Designing a minibinder for an acyl-CoA thioesterase

How does a small protein hold on to an exposed strand and the helix beside it? The strand offers backbone groups that need hydrogen-bond partners, while nearby aromatic rings offer surfaces to cover. This site on an acyl-CoA thioesterase from an Acidobacteriota bacterium presents both to an 89-residue minibinder. All structures and binding effects here come from computation, not measurement.

Target sequence: MPLRARGREEGGGSATRVSTSLIRVRYAETDQMGVAYHGGYFAWFEVGRTDLLRSRGMTYKNLEAADLRLPVIETGARYLRPVFYDDVIEIRTRVAEHSGARVRFEYELLRSGTEGPVATAFTAHAAVDAHGRPRRLPPELRTLLR

Starting binder: MSSDYPENRRDRDGNPVISSIHLSERELIVTLSNGNRVIFRLEPPPFGRQDELFELADRYYREAARLPPGSSIEYRVDRDIKARLIRVS

The two are predicted to dock like this:
Amino acid sequence: MPLRARGREEGGGSATRVSTSLIRVRYAETDQMGVAYHGGYFAWFEVGRTDLLRSRGMTYKNLEAADLRLPVIETGARYLRPVFYDDVIEIRTRVAEHSGARVRFEYELLRSGTEGPVATAFTAHAAVDAHGRPRRLPPELRTLLR
Amino acid sequence: MSSDYPENRRDRDGNPVISSIHLSERELIVTLSNGNRVIFRLEPPPFGRQDELFELADRYYREAARLPPGSSIEYRVDRDIKARLIRVS
Repeated sequence: MPLRARGREEGGGSATRVSTSLIRVRYAETDQMGVAYHGGYFAWFEVGRTDLLRSRGMTYKNLEAADLRLPVIETGARYLRPVFYDDVIEIRTRVAEHSGARVRFEYELLRSGTEGPVATAFTAHAAVDAHGRPRRLPPELRTLLR
Repeated sequence: MSSDYPENRRDRDGNPVISSIHLSERELIVTLSNGNRVIFRLEPPPFGRQDELFELADRYYREAARLPPGSSIEYRVDRDIKARLIRVS
């Protein structure tokens, strides 16, 4: 539940606004038994966070034009139920926190007909330039991450 | 901690499966459904190439889980990069 979006200040509290993406598990993403590879989830998390940024008016193309990259510096996932070929997965993505040089996204993956998430995860990112040197998040990006 | 896995799920051969992962700067820590832990590490860690650790884990976690605790195996992934698979517990 978001705080008081009705005229409330955005102080240090982050919005709990959730971006939703849908993917369908493809054959190439599964093993011989049709179970999704754990590494394949990373591409799904990327879909989630890029959709979130795009929905707020920022694309990775825009970030690159501003000499900004957001490599993943840490991630974790819990695999709560197996995911199979042809499952449709809803990816719910949110900005969990951000600072002057870091942003953290959190993910819940859901499947219709399954109670609770099939997986949960996070990715933490550091802002760097094209040469990998530390950079601060631009003010306009920090505003969009609120 | 790994006790959070709802069914302590096993594969068709009765072996534990991956219940969680945690990737840091240089290594991927994998917790299996029975609580055992293995680590996958690239040496030197390739900048921006952490996806390879996920692929390594999916392919080799069973092999790593069969190692004696505290032991490891190593193989070449690339001309400049080695992978180390470590059985922690």

The binder's first strand, Ser19 to Leu23, pairs with target Thr75, Ala77 and Tyr79, and its helix lies against target Tyr37, His38, Gly39 and Phe42. Every mutation is in the binder. Each variant is made from and compared with the baseline, the best design so far, and only an improvement is carried forward.

Is the variant with glutamine in place of Phe47 and methionine in place of Asp51 better than the baseline, worse, or the same? About the same, by prediction. Loop position 47 has no lasting target contact either way. In the helix, Met51 rests against target Phe42, which aspartate only grazes, but the added nonpolar contact brings no evident gain.

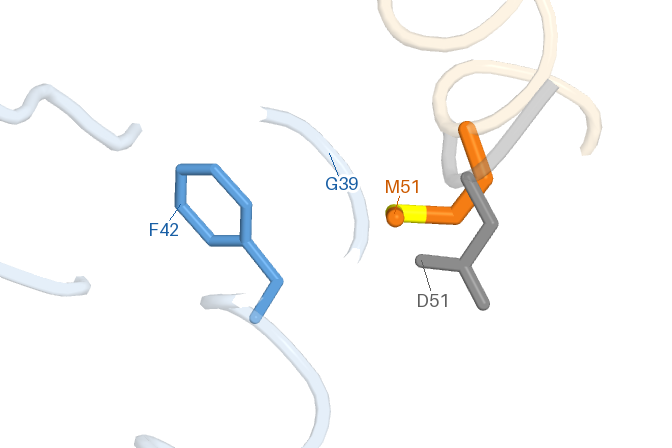
Methionine in place of Asp51 near target Gly39 and Phe42, with the old side chain gray, the new one orange and target residues blue. Only one of the repeated predictions is pictured each time, with dashes for its possible hydrogen bonds; a bond that most other predictions lack is treated as absent in the text.

Should I worry about methionine in place of Arg9 and leucine in place of Phe54? No, predicted binding hardly moves. Met9 keeps the loop's contact with target Pro82, and Leu54 still covers target Gly39 and Phe42 from the helix. This suggests that position 54 can do without an aromatic ring.

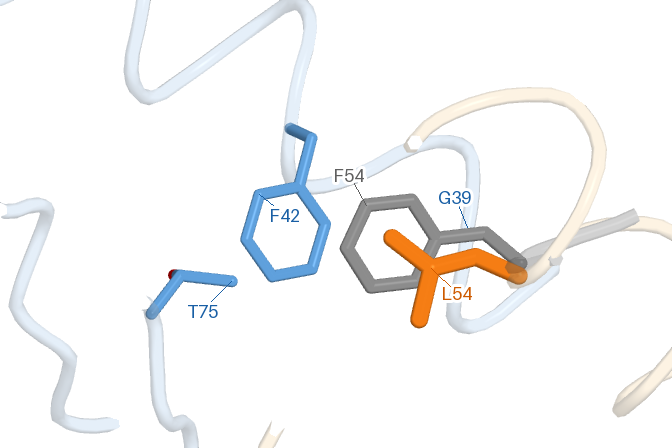
Leucine in place of Phe54, with target Gly39, Phe42 and Thr75.

Does binding improve with glutamine in place of Arg9, tryptophan in place of Ile21, phenylalanine in place of His22 and methionine in place of Leu23? No, it is predicted to decline sharply. The strand stays paired, Trp21 adds a hydrogen bond to target Tyr79, and Met23 reaches target Phe42. However, Phe22 cannot make histidine's hydrogen bond to target Glu74, and Gln9 leaves target Pro82. Those losses or tryptophan's bulk may be responsible.

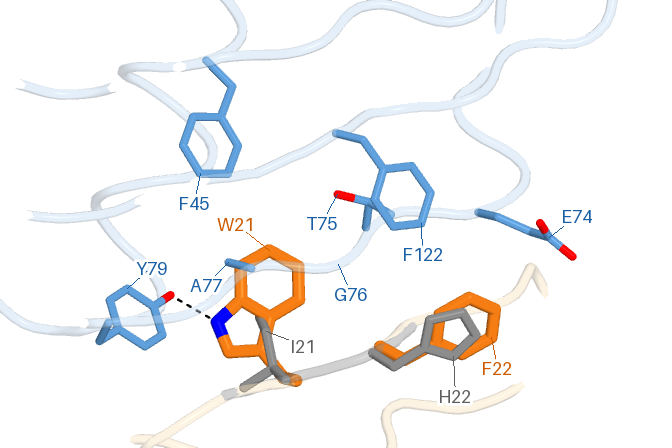
Tryptophan in place of Ile21 and phenylalanine in place of His22, with target residues including Glu74, Ala77, Tyr79 and Phe122.

How does the variant with tyrosine in place of Ile18, lysine in place of Ile21, tyrosine in place of Asp51 and glutamate in place of Asp58 compare? It is predicted to be far worse, with no reliable bound arrangement to inspect. Ile21 ordinarily lies against target Ala77 and Tyr79, so burying a charge there is one plausible cause.

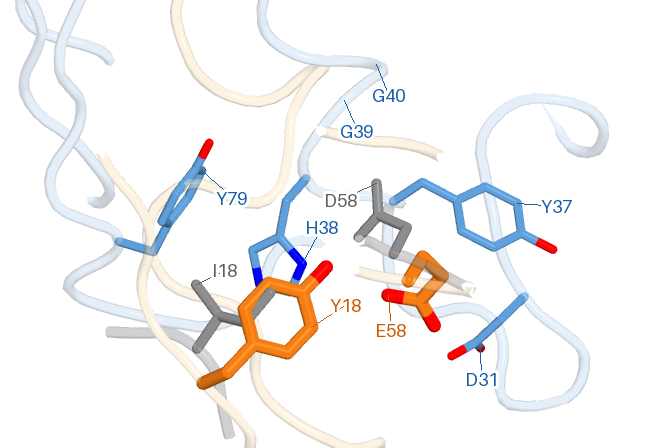
Glutamate in place of Asp58 and tyrosine in place of Ile18, overlaid on the baseline pose near target Tyr37, His38 and Tyr79.

Could glycine in place of Asp4 and glutamate in place of Asp58 spoil binding? No, they seem to leave modelled binding alone. Loop position 4 makes no steady contact. The longer Glu58 keeps its charge, its contact with target Tyr37 and its hydrogen bonding to target His38, which apparently suffices without the bond to target Gly39.

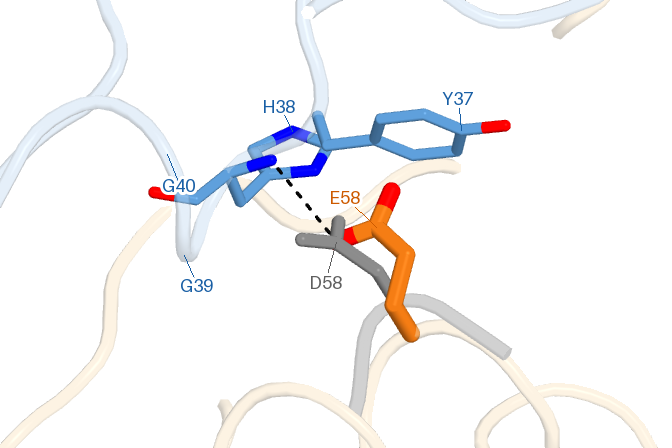
Glutamate in place of Asp58, with target Tyr37, His38, Gly39 and Gly40.

Is anything gained from alanine in place of Pro6, leucine in place of Arg12, aspartate in place of Ser20 and histidine in place of Phe47? No, predicted binding falls steeply, and the binder cannot be placed with confidence. In the baseline, Pro6, Arg12 and Ser20 touch target Leu80, Met33 and Arg78 respectively. Losing proline may loosen the loop, and aspartate generally suits strands poorly, but neither effect is isolated.

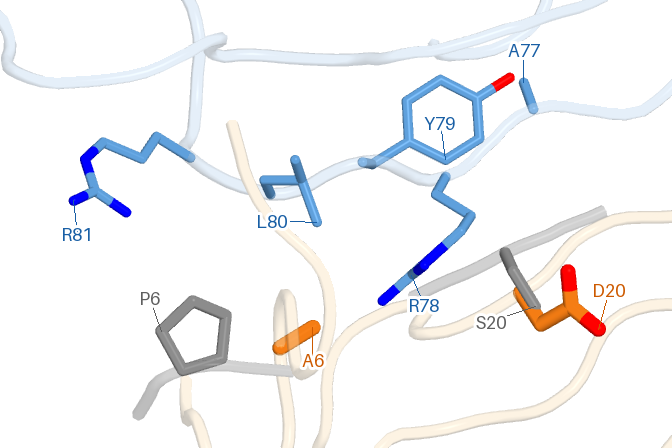
Aspartate in place of Ser20 and alanine in place of Pro6, overlaid on the baseline pose near target Arg78 and Leu80.

With asparagine in place of Asp4 and tyrosine in place of His22, is binding better, worse or unchanged? Essentially unchanged, in the prediction. Position 4 stays out of the interface. On the strand, Tyr22 lies against target Glu74 and Phe122 and hydrogen-bonds to that glutamate, as histidine does. Either polar ring seems to serve.

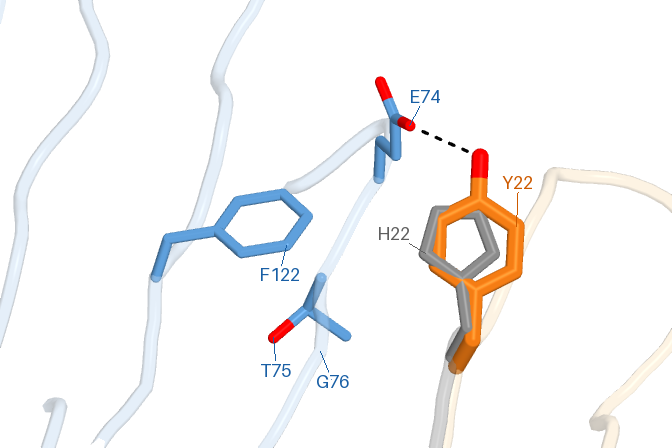
Tyrosine in place of His22, with target Glu74, Thr75, Gly76 and Phe122.

Are tyrosine in place of Ser20 and histidine in place of Asp58 cause for concern? No, binding is expected to stay about level. Tyr20 spreads along target Gly76, Ala77 and Arg78, while His58 still touches target Tyr37 but loses the hydrogen bonds to target His38 and Gly39. A gain may offset a loss, or both may matter little.

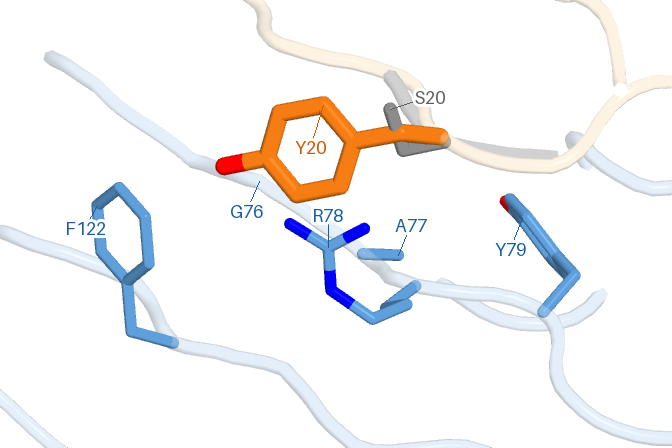
Tyrosine in place of Ser20, with target residues including Gly76, Ala77 and Arg78.

Do isoleucine in place of Leu23 and tryptophan in place of Asp51 improve on the baseline? No, computed binding is on a par. Ile23 preserves both the packing and the backbone hydrogen bond with target Thr75, as suits a similar aliphatic residue. Trp51 reaches target Val72, but extra nonpolar contact from this position again shows no benefit.

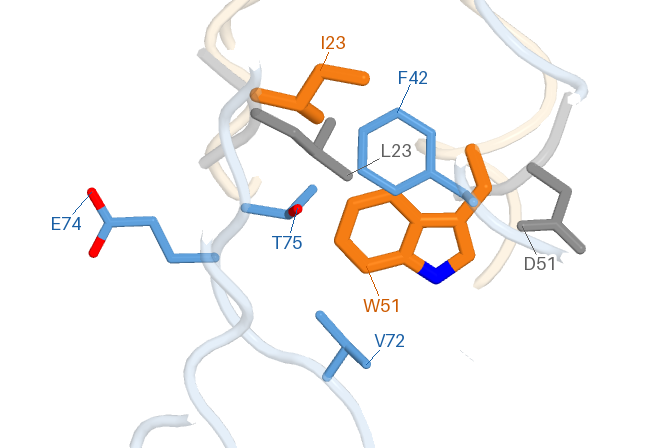
Isoleucine in place of Leu23 and tryptophan in place of Asp51, with target Phe42, Val72, Glu74 and Thr75.

Where does binding stand with threonine in place of Ile18, valine in place of Asp51, lysine in place of Phe54 and asparagine in place of Asp58? It is predicted to be far worse, and no trustworthy pose emerges. Lysine would bring a charge to where Phe54 covers target Gly39 and Phe42, and threonine offers less nonpolar surface to target His38 and Tyr79. Either could hurt, though the other mutations may contribute.

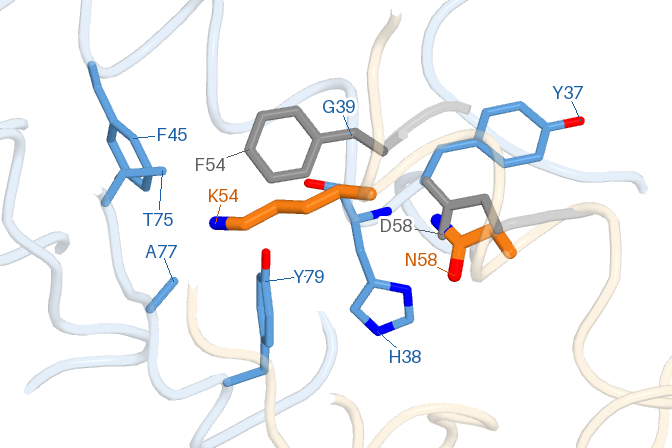
Asparagine in place of Asp58 and lysine in place of Phe54, overlaid on the baseline pose near target Tyr37, His38, Gly39 and Thr75.

Might asparagine in place of Ser19, valine in place of Ser20, asparagine in place of Gln50 and serine in place of Phe54 harm binding? Yes, it is predicted to worsen greatly, leaving the binder's placement uncertain. Serine is probably too small to cover target Phe42, and the shorter Asn50 may miss the backbone of target Val72, to which glutamine hydrogen-bonds. Both are inferences from the old contacts.

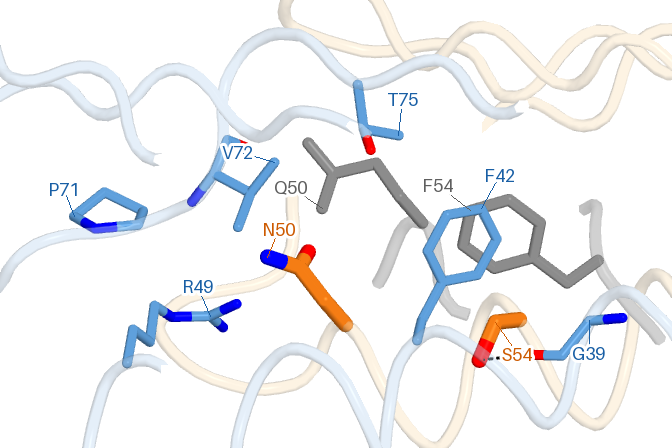
Serine in place of Phe54 and asparagine in place of Gln50, with target residues including Gly39, Phe42 and Val72.

Is binding stronger with glutamate in place of Arg12, tyrosine in place of Ile18, asparagine in place of Glu25 and proline in place of Asp51? No, it is predicted to be weaker. The mutated loop residues keep their target partners: Glu12 meets Met33, Tyr18 meets His38 and Tyr79, and Asn25 brushes Ile73. Pro51 has no lasting contact and may disturb the helix, while binder Arg9 slips off target Pro82.

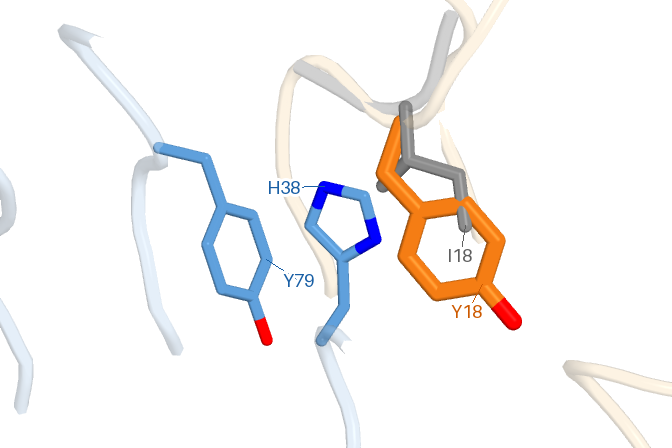
Tyrosine in place of Ile18, with target His38 and Tyr79.

Is the variant with alanine in place of Ser19 and glutamine in place of Asp51 better, worse, or the same? Better, by prediction, and it becomes the baseline. Ala19 keeps the backbone hydrogen bond to target Tyr79, and Gln51 grazes target Gly39 where aspartate grazes Phe42. These contacts do not explain the gain, though shedding a charge or having a better helix former at 51 might contribute.

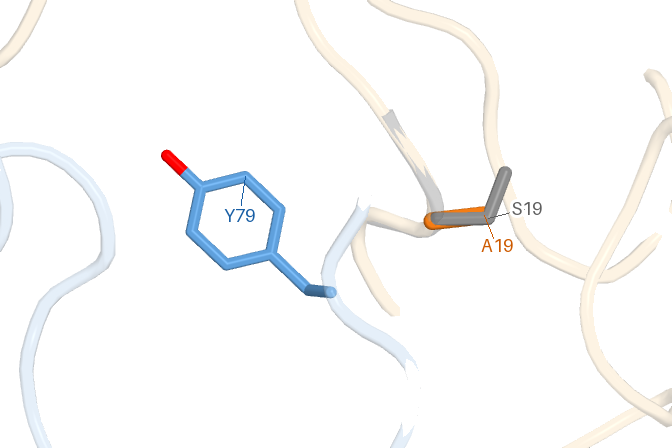
Alanine in place of Ser19, with target Tyr79.

Should I be uneasy about methionine in place of Arg9 and valine in place of Ile21? No, predicted binding is close to that of the new baseline. Met9 again meets target Pro82. The smaller Val21 no longer reaches target Phe42, as Ile21 does in this baseline, but it keeps the backbone bond to target Ala77 and still nestles against that residue and Tyr79.

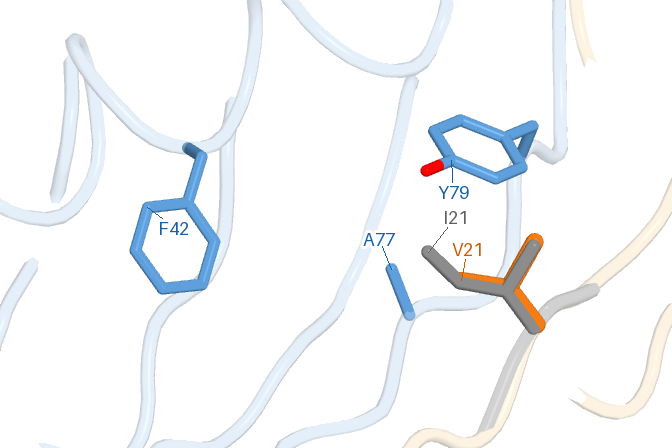
Valine in place of Ile21, with target Phe42, Ala77 and Tyr79.

Does binding benefit from aspartate in place of Asn8, phenylalanine in place of Arg9, serine in place of Arg41 and glutamate in place of Gln51? No, modelled binding declines. Phe9 retains contact with target Pro82, positions 8 and 41 stay off the interface, and Glu51 loses the light touch on target Gly39. Each mutation makes the binder more negative, which may matter more than this small change in contacts.

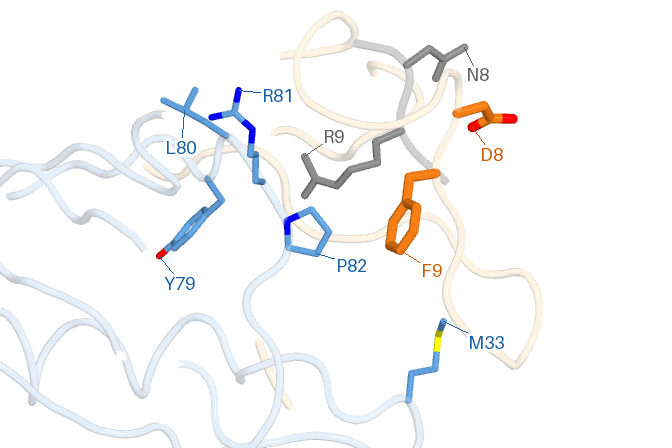
Phenylalanine in place of Arg9 and aspartate in place of Asn8, with target residues including Met33, Leu80 and Pro82.

How does the variant with methionine in place of Arg9, leucine in place of Val38, tyrosine in place of Phe47 and asparagine in place of Lys82 compare? It is predicted to be better, and all these mutations are kept. Met9 leaves target Pro82 to skim Tyr79 and Leu80, and the other new residues make no steady contact. Elsewhere, binder Gln51 gains a hydrogen bond to the backbone of target Gly39, Ile21 shifts its packing from target Ala77 to His38, and Asp58 loses its bond to that histidine's side chain. The benefit may come from a subtle reseating, with no single mutation earning the credit.

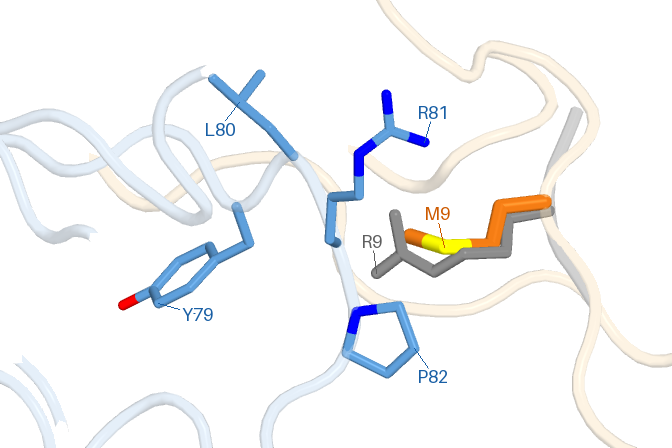
Methionine in place of Arg9, with target Tyr79, Leu80, Arg81 and Pro82.

Which design is best overall? It is this last variant, carrying Met9, Ala19, Leu38, Tyr47, Gln51 and Asn82. It is predicted to bind far better than the starting design, with a confidently modelled interface.

Final binder: MSSDYPENMRDRDGNPVIASIHLSERELIVTLSNGNRLIFRLEPPPYGRQQELFELADRYYREAARLPPGSSIEYRVDRDINARLIRVS

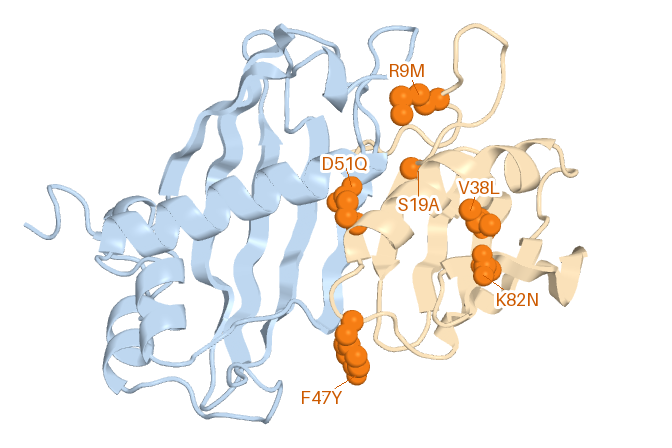
The whole final complex, with the target pale blue, the binder pale orange and side chains that differ from the start as orange spheres.

What, then, does this target want from a binder? The predictions favor a strand whose backbone pairs with target Tyr79, Ala77 and Thr75 through binder positions 19, 21 and 23. Alanine suits 19, modest aliphatic side chains suit 21 and 23, and 22 takes a ring able to hydrogen-bond to target Glu74, either histidine or tyrosine. Binder Tyr5, Arg12 and Ile18 add loop contacts with target Leu80, Met33, His38 and Tyr79.

On the binder's helix, the predictions favor phenylalanine or leucine at 54 over target Gly39 and Phe42, and glutamines at 50 and 51 reaching the backbone of target Val72 and Gly39. Position 58, beside target Tyr37, accepts aspartate or glutamate, and histidine at least alongside Tyr20. Extra bulk at 51 shows no advantage.

The predictions argue against lysine or tryptophan at 21, lysine or serine at 54, a purely nonpolar ring at 22, proline in the helix and added negative charge. Each appears only alongside other mutations, so these are suspected liabilities whose individual costs remain unknown.